# A nanobody interface on Rof from Leptolyngbya

The target is the transcriptional antiterminator Rof from Leptolyngbya, possibly a single domain of the protein. The site comprises neighbouring β-strands and an adjoining loop, and the binder is a 126-residue nanobody. All structures and changes in binding described here are computational predictions, not measurements.

Target sequence: MQPYQPIRCDLYDELVLLAMRHQSCTIVYQDAAHQKIVLEAQIVDVYSQNKQEFLRLQSGTILRLDTLVQVNQLKFKDGSGDFGNF

Starting nanobody: QVQLVESGGGLVQAGDSLRLSCAASGRTSSALATGWFRQALGKEREFVAVILLNAPFEYYTDSVKGRFTISRDNAKNTVYLQMNSLKPEDTAVYYCARGPIFDLGPISSPDEYDYWGQGTQVTVSS

A model of the two together, with the target as the first chain:
Amino acid sequence: MQPYQPIRCDLYDELVLLAMRHQSCTIVYQDAAHQKIVLEAQIVDVYSQNKQEFLRLQSGTILRLDTLVQVNQLKFKDGSGDFGNF
Amino acid sequence: QVQLVESGGGLVQAGDSLRLSCAASGRTSSALATGWFRQALGKEREFVAVILLNAPFEYYTDSVKGRFTISRDNAKNTVYLQMNSLKPEDTAVYYCARGPIFDLGPISSPDEYDYWGQGTQVTVSS
Repeated sequence: MQPYQPIRCDLYDELVLLAMRHQSCTIVYQDAAHQKIVLEAQIVDVYSQNKQEFLRLQSGTILRLDTLVQVNQLKFKDGSGDFGNF
Repeated sequence: QVQLVESGGGLVQAGDSLRLSCAASGRTSSALATGWFRQALGKEREFVAVILLNAPFEYYTDSVKGRFTISRDNAKNTVYLQMNSLKPEDTAVYYCARGPIFDLGPISSPDEYDYWGQGTQVTVSS
């Protein structure tokens, strides 16, 4: 797992709003093997721990925010794995 | 149950364009994604492109990036693959596939897709 690289504050805030709305989201993230995974799930919590940021899904799955590629229309990374610019 | 029908294949020359269509029928409202895969003679089926049906996300294998464009028309329940600047190496049977209802593991893995079309042949001569 790479060292954590913080996402933009506005994207963090958008994830918090999605968690508050209790709506199922389309989530694309990159796993440790650099493969893209798609989930349909509700985000139930967004939190910081040990200078890293995480979300928890209703299933209990935990994703570190810098593994996110896209949530609904929100883009977190370019398709090549580069950090996104906003 | 979902049925997928590909169309638009054919014989073309290097540099030409083709547009493939993947029309879906049956219960189509719950699938996460439609992907295009291809299988050249004597080779394994390989990932080409994927589009999510409920979010604006598209992804391509490196060899087609910049030349192929995947798109969808939800009203017609159809996914398209626009193939520009075709090369002889693009010669293959092209298959469309639909992913599962909730979770799609690696999007490039054929094993993650539940429904498959019969395929359409694309042949690019030099």

Numbering is sequential along each chain rather than by an antibody scheme.

Initially, the binder's CDR3 runs along the target strand Q35–E40, with F102, L104 and I107 pairing their backbones with target E40, V38 and K36, respectively. CDR2 contacts target T26, V28, K36, V38, Q70 and Q73, while L32 of CDR1 rests on target E40. Each round edits the working design, the best nanobody so far.

## CDR3 and the target strand

Round 1 combines I101→R and G105→L in CDR3, where I101 grazes target E40 and G105 grazes K36, I37 and V38. Predicted affinity is essentially unchanged, and the edits are dropped. R101 finds no steady partner despite the nearby acid, L105 only brushes target I37, and binder L104 loses its backbone bond to target V38.

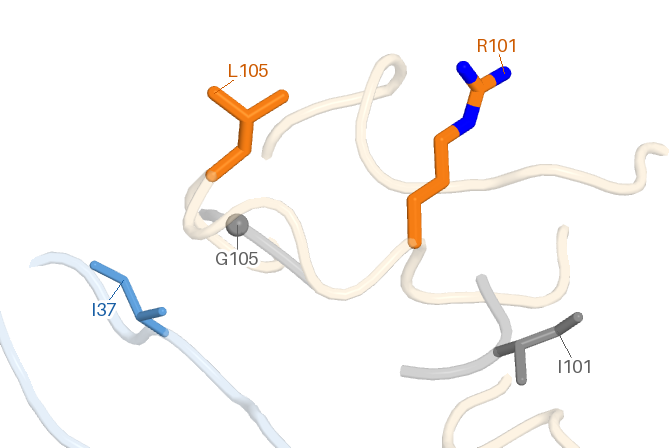
G105→L and I101→R near target I37, with old side chains gray, new ones orange and target residues blue. Throughout, dashed lines are the polar contacts of just the one model drawn; only those that persist from model to model count as bonds in the text.

Round 2 makes P106→K and S108→G. The proline packs against target Q35 and I37, and the serine lightly touches Q35. The variant scores far below the working design and has no reliable pose. Both edits add backbone freedom, which may make CDR3 harder to hold against the strand.

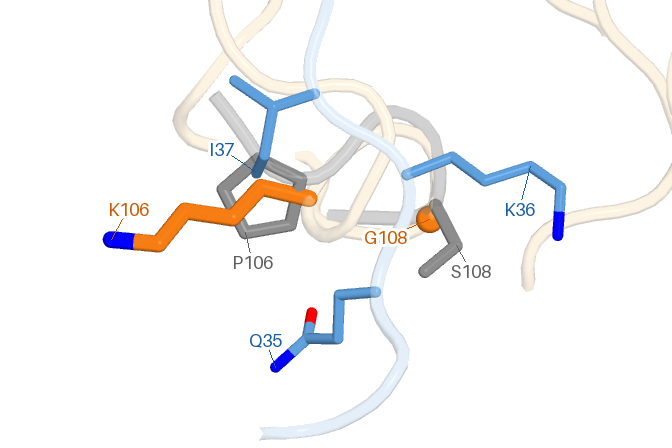
P106→K and S108→G laid onto the earlier pose, with target Q35, K36 and I37.

Round 3 brings A55→L in CDR2, where alanine meets target T26, together with F102→V and P106→L, which replace residues contacting target E40 and Q35/I37. Predicted affinity decreases sharply. No dependable complex emerges, so the responsible edit cannot be identified.

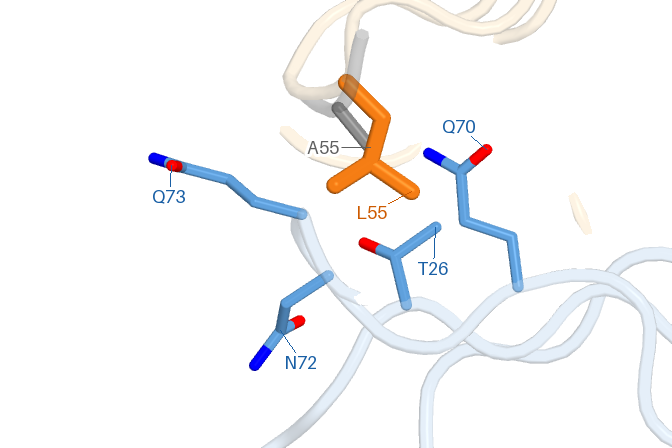
A55→L laid onto the earlier pose, with target T26, Q70, N72 and Q73.

Round 4 pairs G105→L, at the glycine skimming the target strand, with S109→D, which has no steady contact to lose. The variant scores level with the working design and is not kept. L105 barely reaches the target and D109 remains free. Binder L32 and P100 gain packing on target V38, perhaps offsetting the loss of L104's backbone bond there.

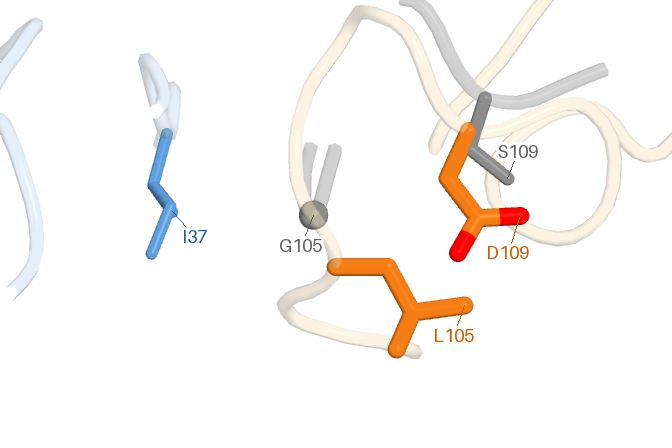
G105→L and S109→D, with target I37.

## CDR2 and the Q70–K75 region

Round 5 introduces A55→V, P56→D and E58→T. A55 lies on target T26, P56 makes a backbone hydrogen bond to Q70 and packs on Q73, and E58 has no steady partner. The variant is predicted to bind better and becomes the working design. V55 reaches target N72 as well as T26, D56 makes backbone hydrogen bonds to Q70, Q73 and K75, and T58 grazes D82–G84. Binder N54 also gains a hydrogen bond to target T26. A closer fit to the polar loop probably helps, although no edit is isolated.

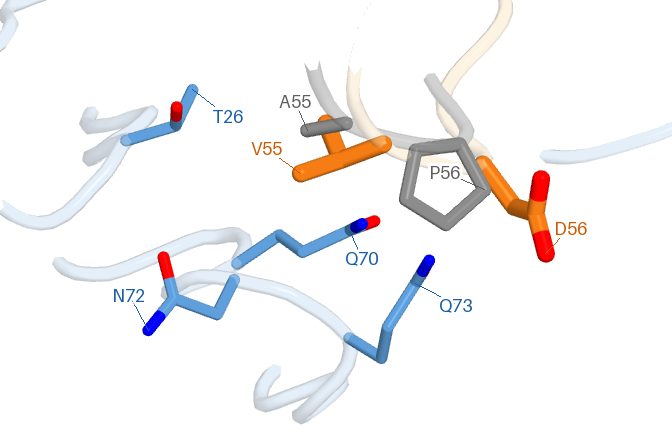
P56→D and A55→V, with target T26, Q70, N72 and Q73.

Round 6 applies L52→I, F57→L and Y59→W to residues packing on target V38, V28/Q70 and K36/D82, respectively. The result scores far below the working design, with no trustworthy pose. All three remain largely nonpolar, suggesting that side-chain shape matters on this surface.

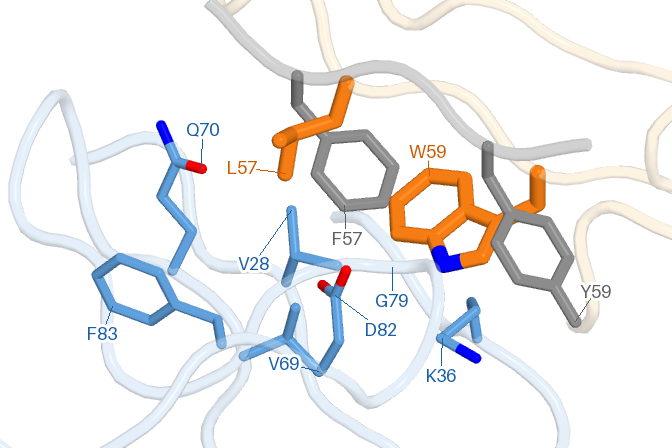
Y59→W and F57→L, with target V28, K36, V69, Q70 and D82 among those drawn.

Round 7 combines L32→A, at the CDR1 contact with target E40, with L52→M over V38 and F57→L over V28 and Q70. Predicted affinity decreases steeply, and the binder cannot be placed with confidence. Smaller side chains at 32 and 57 may leave gaps, and methionine may fit differently from leucine.

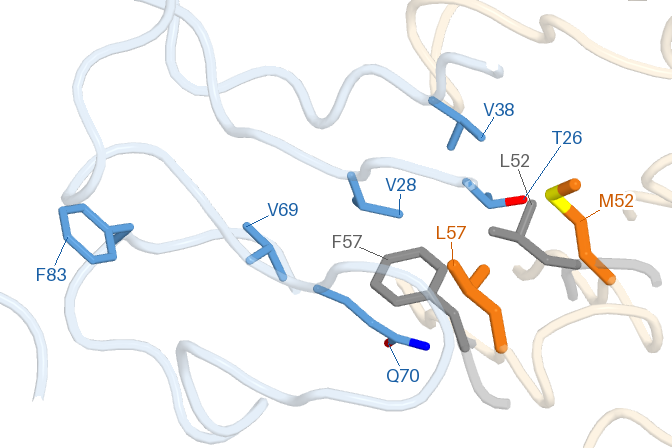
F57→L and L52→M, with target T26, V28, V38, V69, Q70 and F83.

## CDR3, CDR1 and the surface around V38

Round 8 makes L104→T and I107→L. L104 pairs with and packs on target V38, while I107 pairs with K36 and covers K36 and V38. Predicted affinity increases, and both edits are carried forward. L107 preserves its predecessor's contacts, whereas T104 gives up the V38 bond and packs on target L39. Binder L32 gains target V38 and L39, and P100 gains V38, though P106 leaves I37. Threonine's smaller, strand-favoring side chain may allow this repacking.

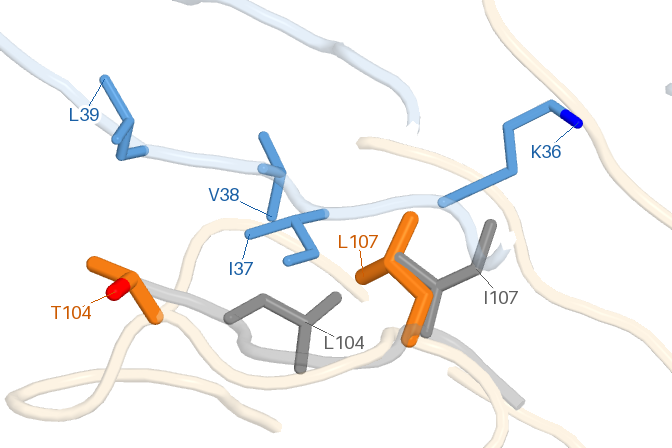
I107→L and L104→T, with target K36, I37, V38 and L39.

Round 9 tests T58→E, G105→L and P106→T. T58 has no steady contact, G105 brushes target K36 and I37, and P106 rests on Q35. Predicted affinity holds about steady, so the working design stays. None of the new residues engages the target. The pose shifts, with binder L32 losing its contacts while N54 and V55 gain others, changes that may cancel.

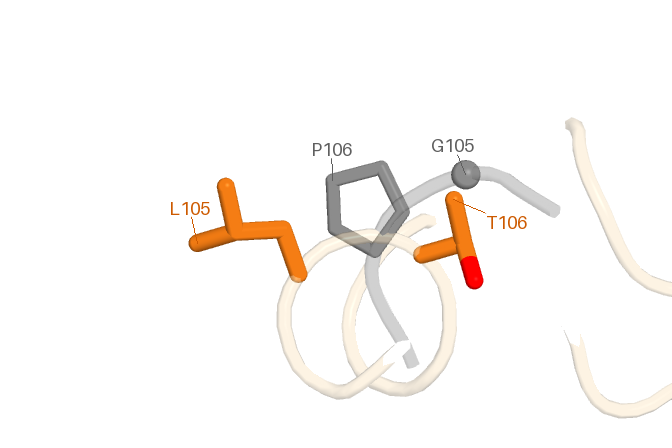
P106→T and G105→L, with the old binder laid onto the new pose.

Round 10 pairs L32→P with L52→F. Both leucines touch target V38, and L32 also covers L39 and E40. The variant is predicted to bind much worse and lacks a credible pose. Proline could distort CDR1, while phenylalanine could crowd the space over V38.

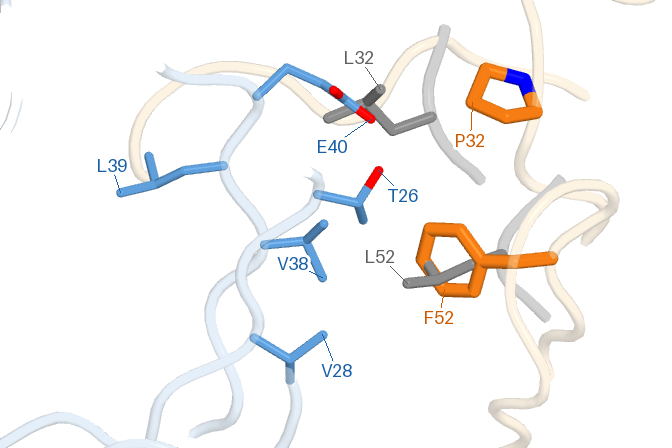
L52→F and L32→P, with target T26, V28, V38, L39 and E40.

Round 11 changes the same leucines, L32→F and L52→P, and adds F57→Y at the contact with target V28 and Q70. It scores far below the working design, with no settled pose. Proline may disrupt the start of CDR2, but the aromatic edits could also contribute.

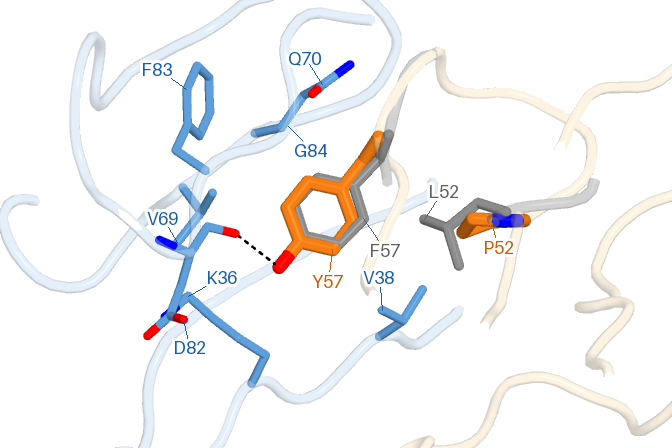
F57→Y and L52→P, with target K36, V38, V69, Q70 and D82 among those drawn.

Round 12 makes L32→H, at the leucine spanning target V38–E40, and T104→I, at the threonine on L39. Predicted affinity decreases, and neither edit is kept. H32 loses steady contact, and I104 only skims target I37 and V38. Binder L52 and P100 also leave V38, although I101 gains it. Thinner nonpolar packing there is a plausible cause.

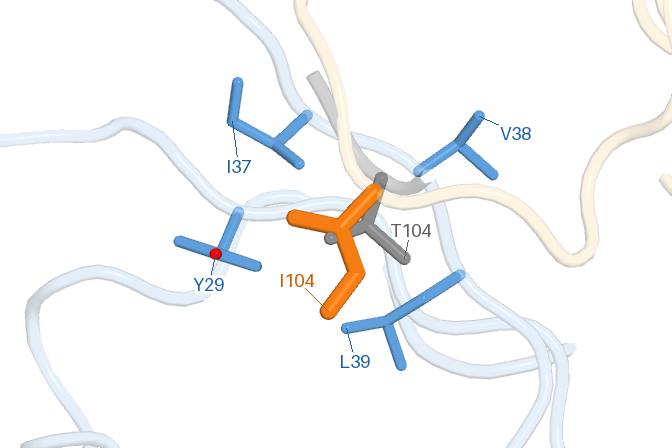
T104→I, with target Y29, I37, V38 and L39.

Round 13 combines A31→L, at a CDR1 position without steady contact, with G105→L and P106→N. G105 grazes target K36 and I37, and P106 packs on Q35. The variant scores above the working design and replaces it. L105 now packs on target V38 and pairs with its backbone, N106 and T104 pack on I37, and I101 gains V38. L31 remains free, and L32 loses its contacts. Since L105 brought no gain in rounds 1, 4 or 9, any benefit appears to depend on its neighbours, perhaps N106 letting it align with the strand.

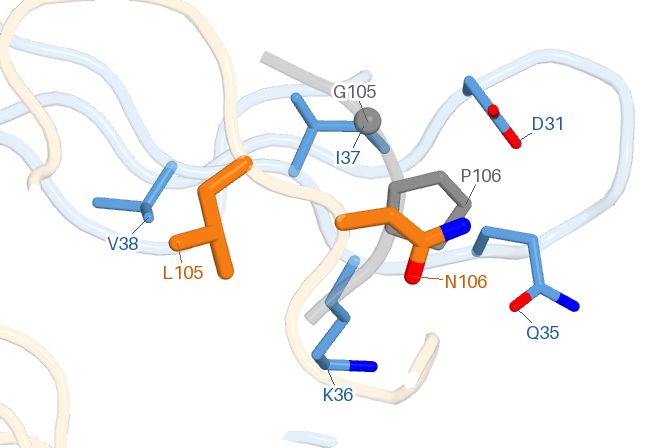
P106→N and G105→L, with target D31, Q35, K36, I37 and V38.

## CDR2 and CDR3 across the site

Round 14 introduces D56→G, I101→F and L107→W. D56 bonds to target Q70, Q73 and K75, while I101 and L107 pair with E40 and K36 and both cover V38. Predicted affinity decreases greatly, leaving no reliable pose. The aromatic rings may crowd the strand, and glycine may loosen CDR2.

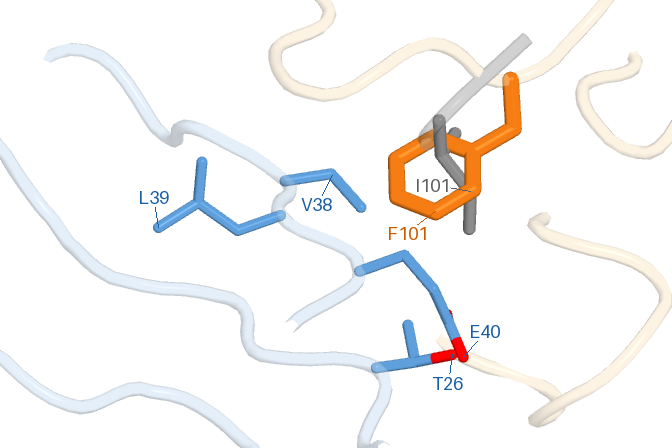
I101→F, with target T26, V38, L39 and E40.

Round 15 makes L52→F over target V38 and D56→A at the Q70–K75 contact. The variant is predicted to bind far worse. F52 spreads across target T26, V28 and V38, while A56 keeps backbone bonds to Q70 and Q73 but loses K75. Removing an acid near that lysine or forcing in a ring could be costly, though the contacts alone do not explain so large a drop.

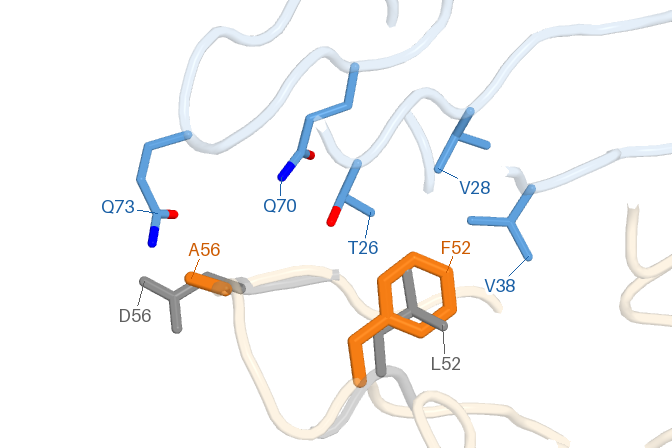
D56→A and L52→F, with target T26, V28, V38, Q70 and Q73.

Round 16 applies V55→R, L105→W and N106→T. V55 packs on target T26 and N72, L105 pairs with V38, and N106 lies on I37. The result scores far below the working design. In a different pose, R55 hydrogen-bonds to target T26 and forms a salt bridge with E40, W105 pairs with E40 instead of V38, and T106 touches only lightly. The salt bridge apparently cannot compensate for the displaced strand pairing.

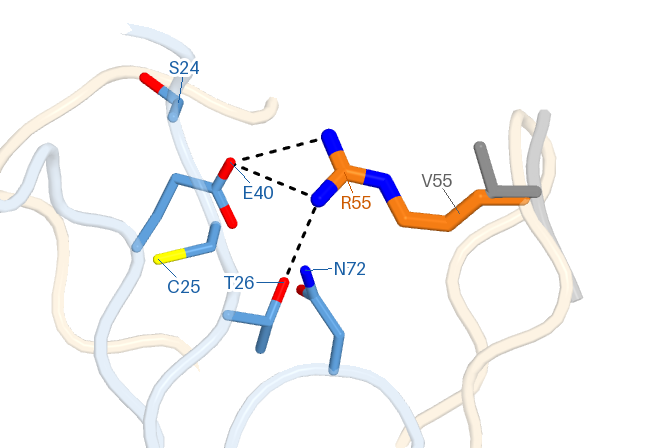
V55→R with the old binder laid onto the new pose, beside target S24, C25, T26, E40 and N72.

Round 17 pairs T58→Q, at a residue without steady contact, with L105→K, at the leucine on target V38. Predicted affinity decreases sharply. Q58 merely brushes target F83 and G84, and K105 disengages. The pose shifts, costing binder D56 its bonds to target Q73 and K75 and F57 its packing on V28. A charged side chain probably suits the nonpolar V38 surface poorly.

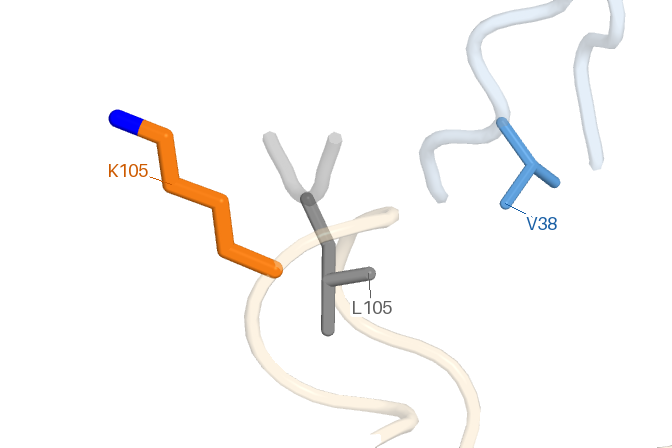
L105→K, with target V38.

Round 18 combines L52→W over target V38, D56→E at the Q70–K75 contact, and S108→T, where serine hydrogen-bonds to Q35. The variant is predicted to bind much worse, and its pose is uncertain. Every edit adds bulk, so crowding is possible, with tryptophan the largest change.

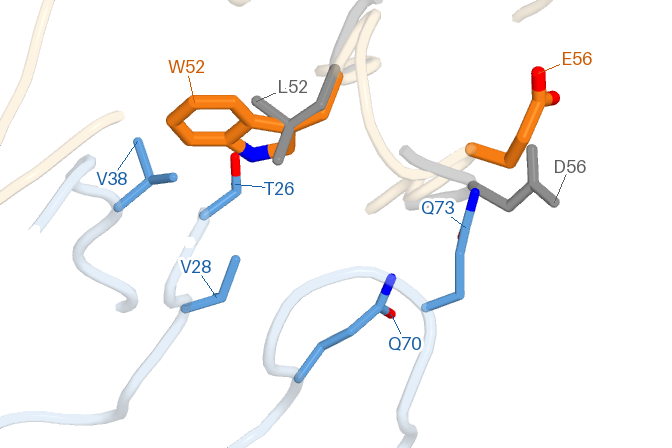
L52→W and D56→E laid onto the earlier pose, with target T26, V28, V38, Q70 and Q73.

## The interface as a whole

The best design is that of round 13, carrying A31→L, A55→V, P56→D, E58→T, L104→T, G105→L, P106→N and I107→L. It is predicted to bind far better than the start, with a confidently modelled interface.

Final nanobody: QVQLVESGGGLVQAGDSLRLSCAASGRTSSLLATGWFRQALGKEREFVAVILLNVDFTYYTDSVKGRFTISRDNAKNTVYLQMNSLKPEDTAVYYCARGPIFDTLNLSSPDEYDYWGQGTQVTVSS

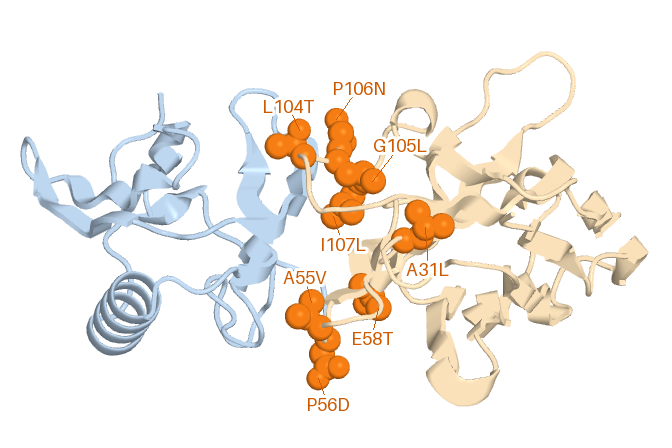
The final complex, with target pale blue, binder pale orange and side chains that differ from the start as orange spheres.

The predictions favor a CDR3 that pairs with the target strand, joining binder I101, L105 and L107 to target E40, V38 and K36. Medium-sized aliphatic side chains at these positions, together with L52, cover V38. Compact polar residues fit between and beside them, with binder T104 and N106 on target I37 and S108 bonding to Q35.

In CDR2, the predictions favor N54 bonding to target T26 and E40, a small nonpolar V55 on T26 and N72, and D56 against Q70, Q73 and K75. Aromatic F57 and Y59 cover target V28/Q70 and K36.

The changes to avoid are replacing binder L52, F57 or D56, putting large aromatics at 101, 105 or 107, and placing a positive charge at 55, 105 or 106. Each accompanies a large predicted loss, but always alongside other edits, so their individual costs remain uncertain.